The starting design is an 86-residue minibinder that rests its helices, loops and one strand against the catalytic subunit of molybdopterin synthase from Actinomycetota. Nothing here is measured in a lab: every structure and outcome is computed.

Target: MSAVKRAAVVDEPLDAASHSALVEGPGLGAVVTFCGVVRNHDQDRHVVRLDYEAHPTAETVLRRLVEDCLTRHPADAVAVSHRYGSLTVGDPAFVVAVSSAHRREAFDCAEAIVEVVKTELPMWKHQTFGDGTSEWVASA

Starting binder: MTEEEREVRKNSSPPEEFYQFAVKKLGIDDELFVRLVAKLRKLVGGGLVTYIPEKKDLVVFQNAETGKRLTFTTEELKEFIKRELQ

This is the structural model for those sequences.
């Protein structure tokens, strides 16, 4: 079985607990879960909503990035999702769950995945602020 | 952040606008476009703001948080792609 239990770019709500559950198993003493949620502020500006657009290849890119991370930072199981579409404050946008026998491997892999996705996943966010202004940023 | 940096952010190009520029002016495909965006995000060191002024041959790339900026003409960007991505 592949260590990658999920690598998805989807327009539906994400659930951090379900990702943790996908990577659990006997003998895996560590599970690390990261959840990137929509915040009510960005750079001291009040965020009202956030819309993500994904390049058509984003899911294929996500799987490749996760597999590359596993080559450099081995772990036993990984589940990763990024949401696109319209999100509001408090909605999970990005979830990573990683499991391993011991905590160092899980932390290292999770950190690597979070960092590479934020840099390389072809996602654009459109933030709308309380003053009615908005902006587009290529960033996961 | 300077007034110039704020102006770039307020006029940030949607992804479709940058994609159409890439196809029409740079002549690159989807794979190279994705690699270009990732490379530019690494060079600015964060989230990438793109601005394509209507009446100038310029493309501006800026870090959304720090304001670190890269500016290219179309020809300079073509040369960058050839040198760095091909």
């Amino acid at each position: 079985m592949s260590a990658v239990k999920r690598a998805a770019v989807v327009d539906e709500p994400l659930d951090a607990a379900s990702h943790s559950a996908l990577v659990e198993g006997p003998g895996l003493g560590a599970v690390v879960t990261f959840c990137g949620v929509v915040r009510n502020h960005d750079q001291d500006r009040h965020v009202v909503r956030l819309d993500y657009e994904a390049h058509p290849t984003a899911e294929t890119v996500l799987r490749r990035l996760v597999e590359d991370c596993l080559t450099r930072h081995p772990a036993d199981a990984v589940a990763v999702s990024h949401r696109y579409g319209s999100l509001t404050v408090g909605d999970p946008a990005f979830v990573v769950a990683v499991s391993s026998a011991h905590r160092r491997e899980a932390f290292d892999c999770a950190e690597a995945i979070v960092e590479v996705v934020k840099t390389e996943l072809p996602m654009w966010k459109h933030q709308t602020f309380g003053d009615g202004t908005s902006e587009w940023v290529a960033s996961a | 952040m300077t007034e110039e940096e704020r102006e770039v952010r307020k006029n940030s190009s949607p992804p479709e606008e940058f994609y159409q520029f890439a196809v029409k002016k740079l002549g690159i495909d989807d794979e190279l476009f994705v690699r270009l965006v990732a490379k530019l995000r690494k060079l600015v060191g964060g989230g990438l703001v793109t601005y394509i002024p209507e009446k100038k041959d310029l493309v501006v790339f800026q870090n959304a948080e720090t304001g670190k900026r890269l500016t290219f003409t179309t020809e300079e960007l073509k040369e960058f792609i050839k040198r760095e991505l091909q």

The binder's Ser12, Pro14 and Pro15 gather around target Trp136, while its Pro15, Phe33 and Val37 cover target Trp124. From the third helix, binder Arg41 hydrogen-bonds to the target's backbone and Lys42 forms a salt bridge with target Glu120. Binder Leu48 and Ala64 use their own backbones to bond with target Ala138 and Gln43, respectively. Below, residues belong to the binder unless marked as the target's.

Suppose someone swaps in Leu70Tyr. Would that be an upgrade for binding?

Prediction: Yes, an upgrade, and this becomes the best design so far. Neither side chain at this third-strand position keeps contact with the target, so the effect is probably indirect. Elsewhere, Asp30 gains a hydrogen bond to target His55, and the Glu65 backbone gains one to target Gln43.

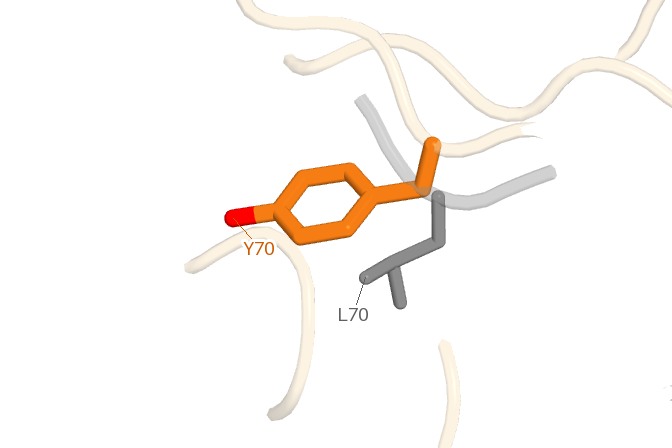
Leu70Tyr, with the old side chain gray and the new one orange; target residues, blue in close-ups, are too distant to appear. Only one of the repeated predictions is pictured each time, with dashes for its possible hydrogen bonds; the discussion ignores those that don't recur across predictions.

Would the Phe18Leu + Glu65Asp mutant bind better or worse than the best design so far?

Prediction: About the same, so it is set aside. Position 18, in the second helix, still makes no lasting contact. Loop residue 65 loses its bond to target Gln43 and sits near the similarly negative target Asp42, though new packing elsewhere may compensate.

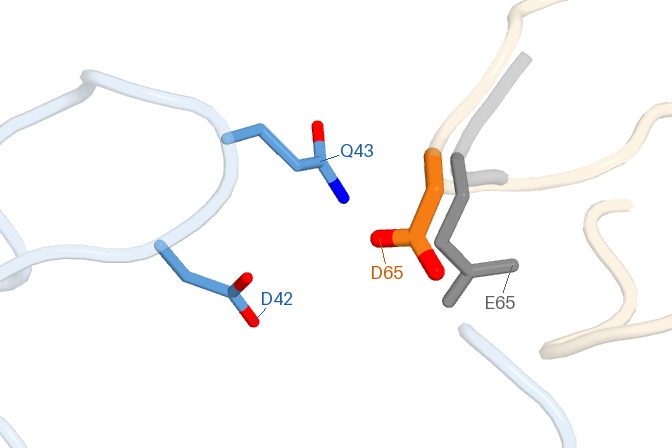
Glu65Asp beside target Asp42 and Gln43.

Is the Pro14Leu mutant a stronger binder than the best design so far?

Prediction: No, far weaker. Leucine still lies against target Trp136, but Ser12 stops packing there and Ala64 loses its bond to target Gln43. Proline's rigid ring may hold this loop in a shape that leucine cannot maintain.

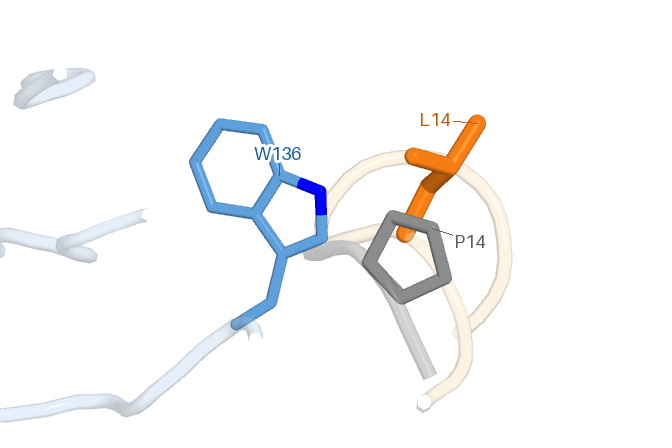
Pro14Leu beside target Trp136.

Pro15Ala + Val34Ala + Leu48Asn: good idea or bad idea for binding?

Prediction: Bad idea; binding drops sharply, and the binder can no longer be placed reliably. Beforehand, Pro15 touches target Trp124 and Trp136, Val34 meets target His55 and Pro122, and Leu48 rests on target Ala138. Smaller or more polar side chains plausibly weaken this packing, but the blame cannot be divided.

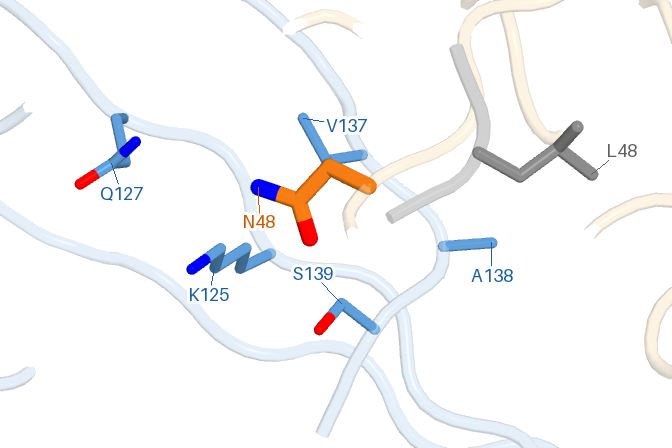
Leu48Asn, laid onto the earlier design's pose, near target Val137, Ala138 and Ser139.

Suppose someone swaps in Ser13Thr + Thr50Pro. Would that be an upgrade?

Prediction: No, a downgrade. Loop residue Thr13 only grazes target Trp124 and Trp136. Pro50, in the first strand, now packs against target Trp124, as does Phe18, while Phe33 lets go of it. This rearrangement may suit the aromatic ring less well.

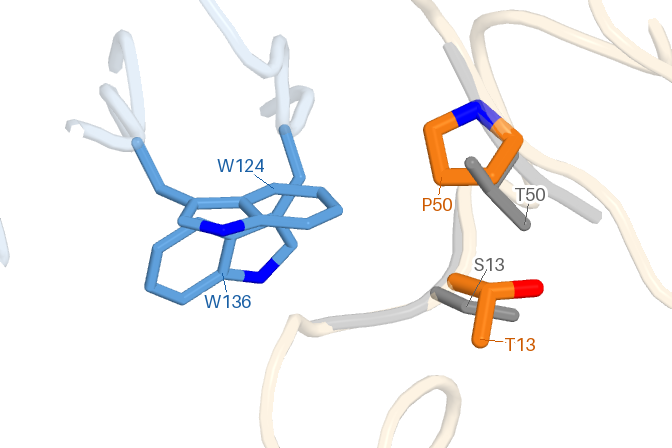
Ser13Thr + Thr50Pro with target Trp124 and Trp136.

Would Leu48Met bind better or worse than the best design so far?

Prediction: Neither; about the same, so leucine stays. Methionine keeps both the packing and the backbone hydrogen bond with target Ala138, suggesting that this strand position accepts another hydrophobic side chain of similar size.

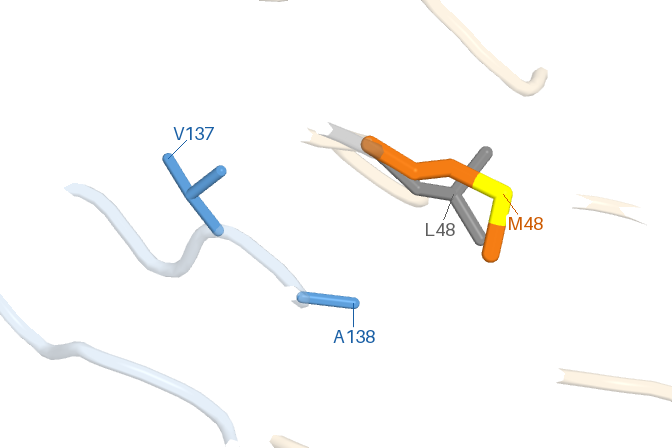
Leu48Met beside target Val137 and Ala138.

Is Lys10Glu + Ser12Tyr + Ala64Arg a stronger binder?

Prediction: No, much weaker, with no dependable bound arrangement. Lys10 only brushes target Ser134 beforehand, whereas Ser12 bonds to the backbone of target Trp136 and Ala64 nestles against target Val137. Bulky replacements may crowd those two loop sites, although no single mutation is isolated.

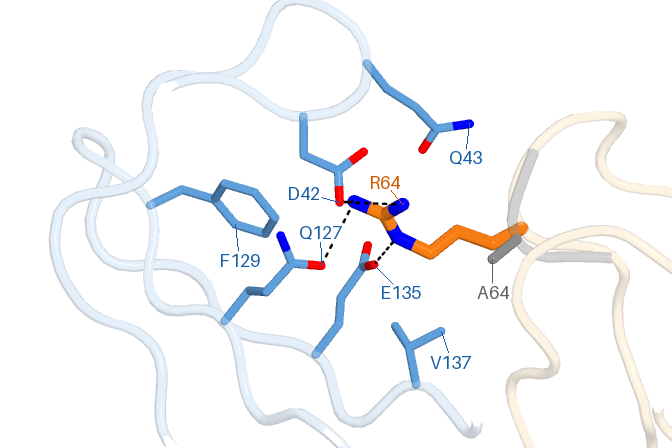
Ala64Arg among target residues including Gln43, Glu135 and Val137.

Val59Ile + Glu65Asp: good idea or bad idea?

Prediction: Neither, really. Binding holds steady, and the pair is not kept. Position 59, in the second strand, has no stable target contact either way. Asp65 sits near the negative target Asp42 but preserves the backbone bond to target Gln43.

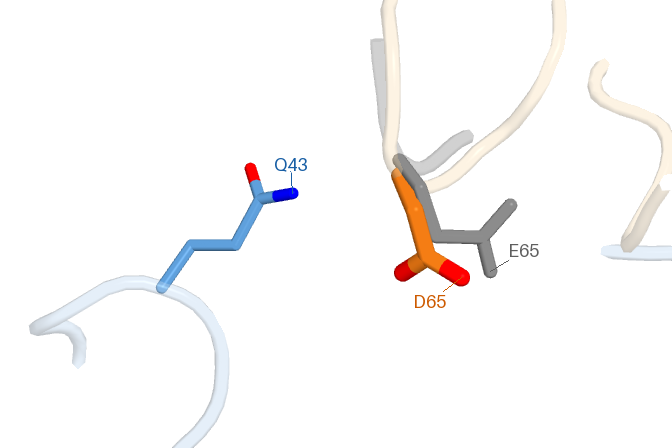
Glu65Asp beside target Gln43.

Suppose someone swaps in Glu65Asp alone. Would that be an upgrade?

Prediction: No, more of a wash, and the best design so far stands. The bond to target Gln43 comes from the backbone, which may explain why shortening the side chain matters little, even with target Asp42 nearby.

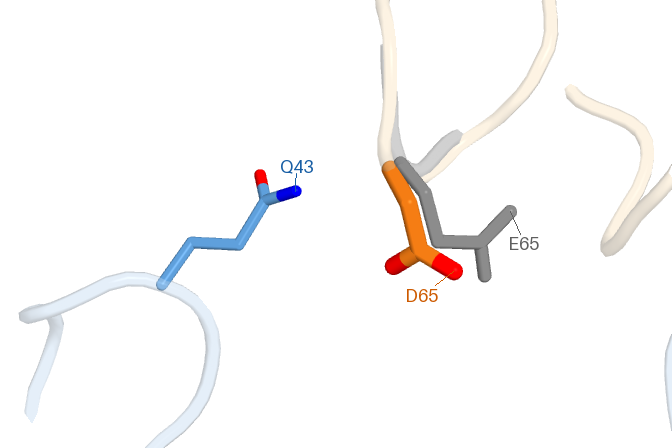
Glu65Asp on its own, with target Gln43.

Would Arg41Asp + Ala64Val + Glu65Pro bind better or worse?

Prediction: Far worse, and no convincing complex forms. Arg41 normally bonds to the backbone of target Lys118, Thr119, Leu121 and Ala138, a job that short, negative aspartate is unlikely to do. The other mutations alter both loop residues that bond to target Gln43, so they may share the blame.

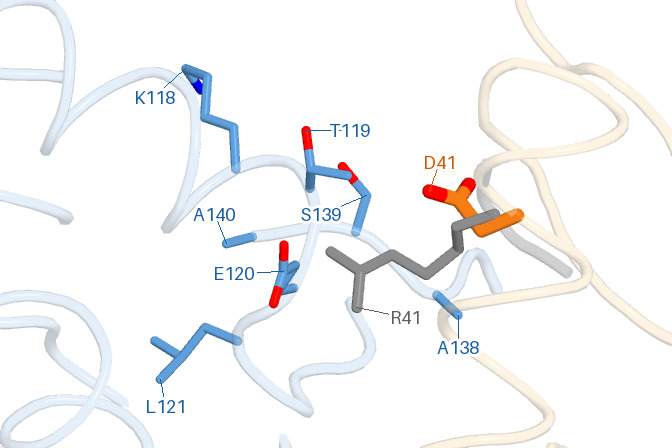
Arg41Asp, laid onto the earlier design's pose, near target Lys118, Thr119, Leu121 and Ala138.

Is Ala64Thr a stronger binder than the best design so far?

Prediction: No, weaker. Threonine still touches target Val137, but its backbone no longer bonds to target Gln43. A branched side chain probably needs more room than alanine and nudges the loop out of position.

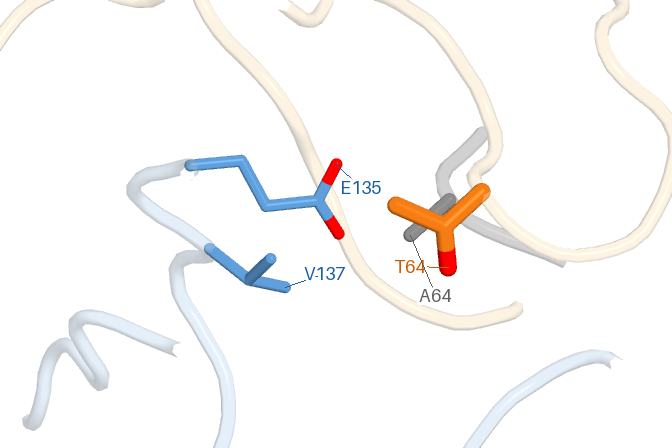
Ala64Thr beside target Glu135 and Val137.

Pro15Leu + Lys42Glu: good idea or bad idea?

Prediction: Bad idea; binding falls steeply, leaving the binder's placement uncertain. The mutant gives up the proline that rests on target Trp124 and Trp136, and puts a negative charge where lysine pairs with target Glu120. Either change could be costly.

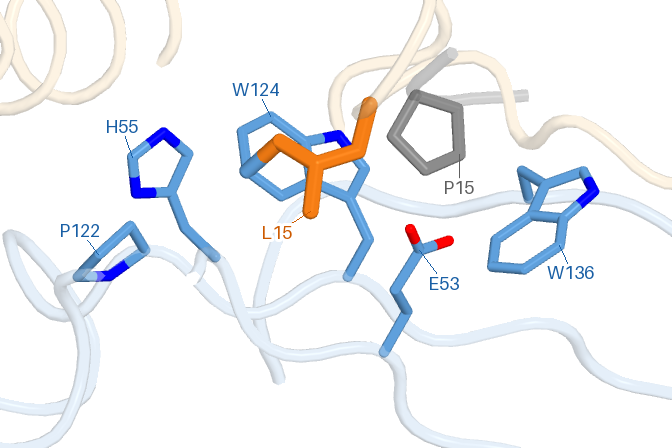
Pro15Leu among target residues including Glu53, Trp124 and Trp136.

Suppose someone swaps in Pro15Lys + Leu48Gln + Val49Leu. Would that be an upgrade?

Prediction: No, a large downgrade, with no trustworthy pose to inspect. Charged lysine may fit poorly on the target's tryptophans, and polar glutamine may not replace leucine against target Ala138. Val49 only skims target Trp136 and Val137 beforehand, but its mutation could contribute too.

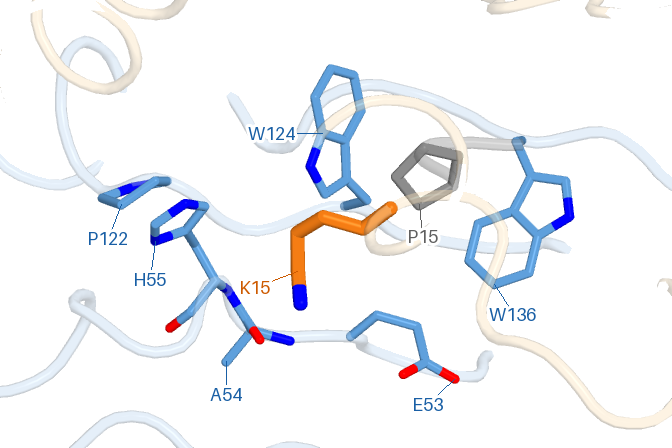
Pro15Lys among target residues including His55, Trp124 and Trp136.

Would Pro14Met + Phe33Leu + Ala64Val bind better or worse?

Prediction: Much worse than the best design so far. Met14 still meets target Trp136, but Leu33 loses phenylalanine's contact with target Trp124, and both Val64 and Glu65 lose their bonds to target Gln43. This echoes the single mutants at 14 and 64, so the cost of Phe33Leu itself is unclear.

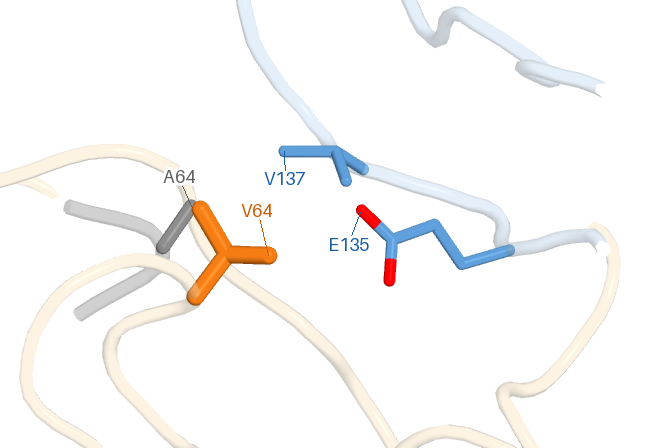
Ala64Val beside target Glu135 and Val137.

Is Ser13Thr + Phe18Leu + Glu65Asp a stronger binder?

Prediction: Yes, stronger, and all three mutations join the best design so far. Leu18 now packs against target Trp124, while Asp65 loses the bond to target Gln43. The earlier Phe18Leu + Glu65Asp pair is neutral, so Thr13 makes the difference in this combination, despite hardly touching target Trp136. Perhaps it helps seat Leu18; its poor showing with Thr50Pro suggests the benefit depends on context.

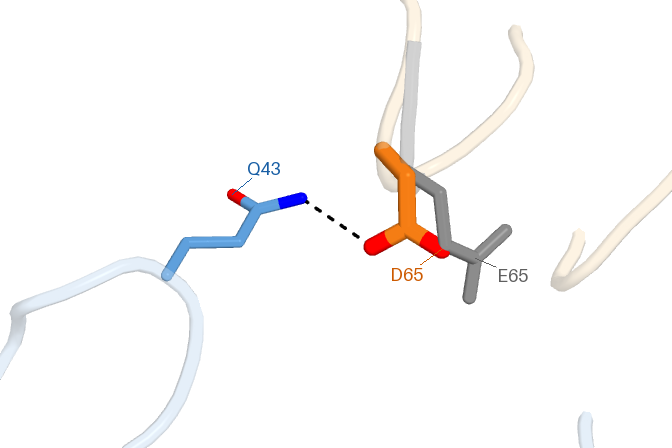
Glu65Asp near target Gln43.

Leu40Gly + Thr50Pro: good idea or bad idea?

Prediction: Good idea; affinity rises, and both are carried forward. Gly40, in the third helix, makes no lasting contact, and Pro50 only grazes target Trp124 and Trp136. Elsewhere, Tyr19 gains a hydrogen bond to target Trp124, Asp30 gains one to target His55, and Glu31 meets target Thr57. The binder may be settling differently, but neither mutation can take the credit alone.

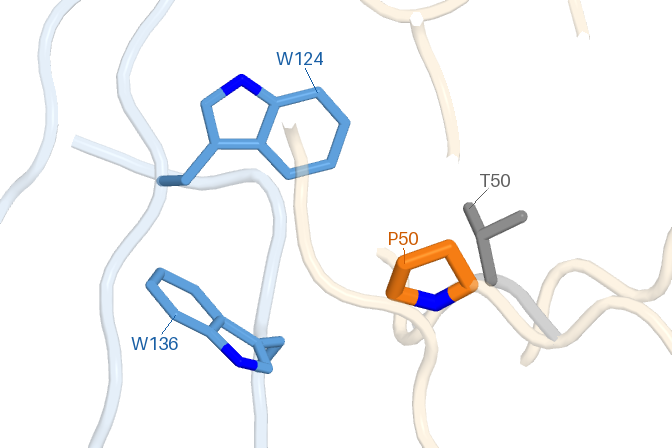
Thr50Pro with target Trp124 and Trp136.

Suppose someone swaps in Thr13Ser + Gly40Leu + Arg41Thr. Would that be an upgrade?

Prediction: No, a downgrade. The reversions at 13 and 40 leave those positions' contacts unchanged. Thr41 touches only target Thr119 and makes none of arginine's hydrogen bonds. That loss is a likely cause, though the reversions may also matter.

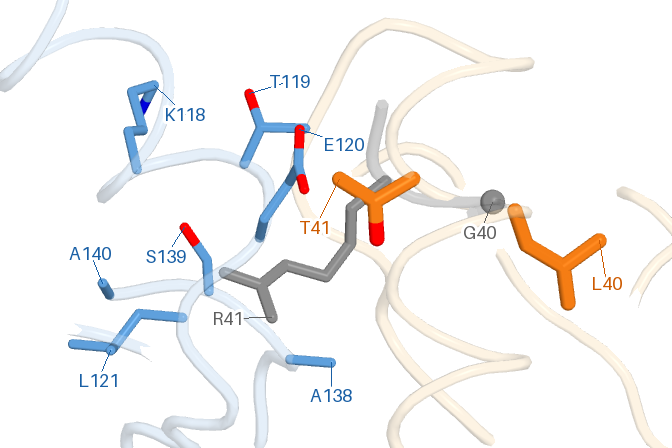
Arg41Thr + Gly40Leu with target residues including Lys118, Thr119, Leu121 and Ala138.

The best design overall carries Ser13Thr + Phe18Leu + Leu40Gly + Thr50Pro + Glu65Asp + Leu70Tyr. It is predicted to bind far better than the start, with a confidently modelled interface.

Final binder: MTEEEREVRKNSTPPEELYQFAVKKLGIDDELFVRLVAKGRKLVGGGLVPYIPEKKDLVVFQNADTGKRYTFTTEELKEFIKRELQ

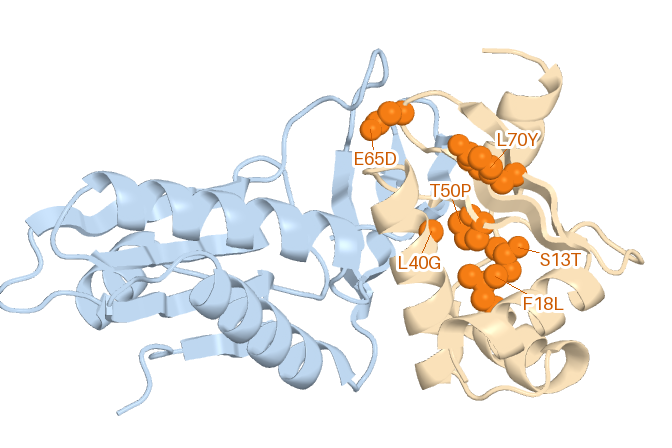
The final complex, with the target pale blue, the binder pale orange and side chains that differ from the start as orange spheres.

So what does this target want? The predictions favor close, largely nonpolar packing over target Trp124 and Trp136: prolines at 14 and 15, hydrophobic Leu18, Phe33 and Val37, and hydrogen bonds from Ser12 and Tyr19. Nearby, Asp30 and Val34 hold target His55. They also favor a long, hydrogen-donating arginine at 41, a positive charge at 42 facing target Glu120, leucine or methionine at 48, and a small alanine at 64. Position 65 accepts either acidic residue.

The clearest predicted liabilities, because single mutants show them, are leucine in place of Pro14 and branched threonine at 64. Replacing Pro15 or Arg41, enlarging Ser12, reversing the charge at 42 and making 48 polar also look risky, though that evidence comes only from combinations. The predicted gains come from keeping the central contacts and changing their surroundings, often several residues at a time.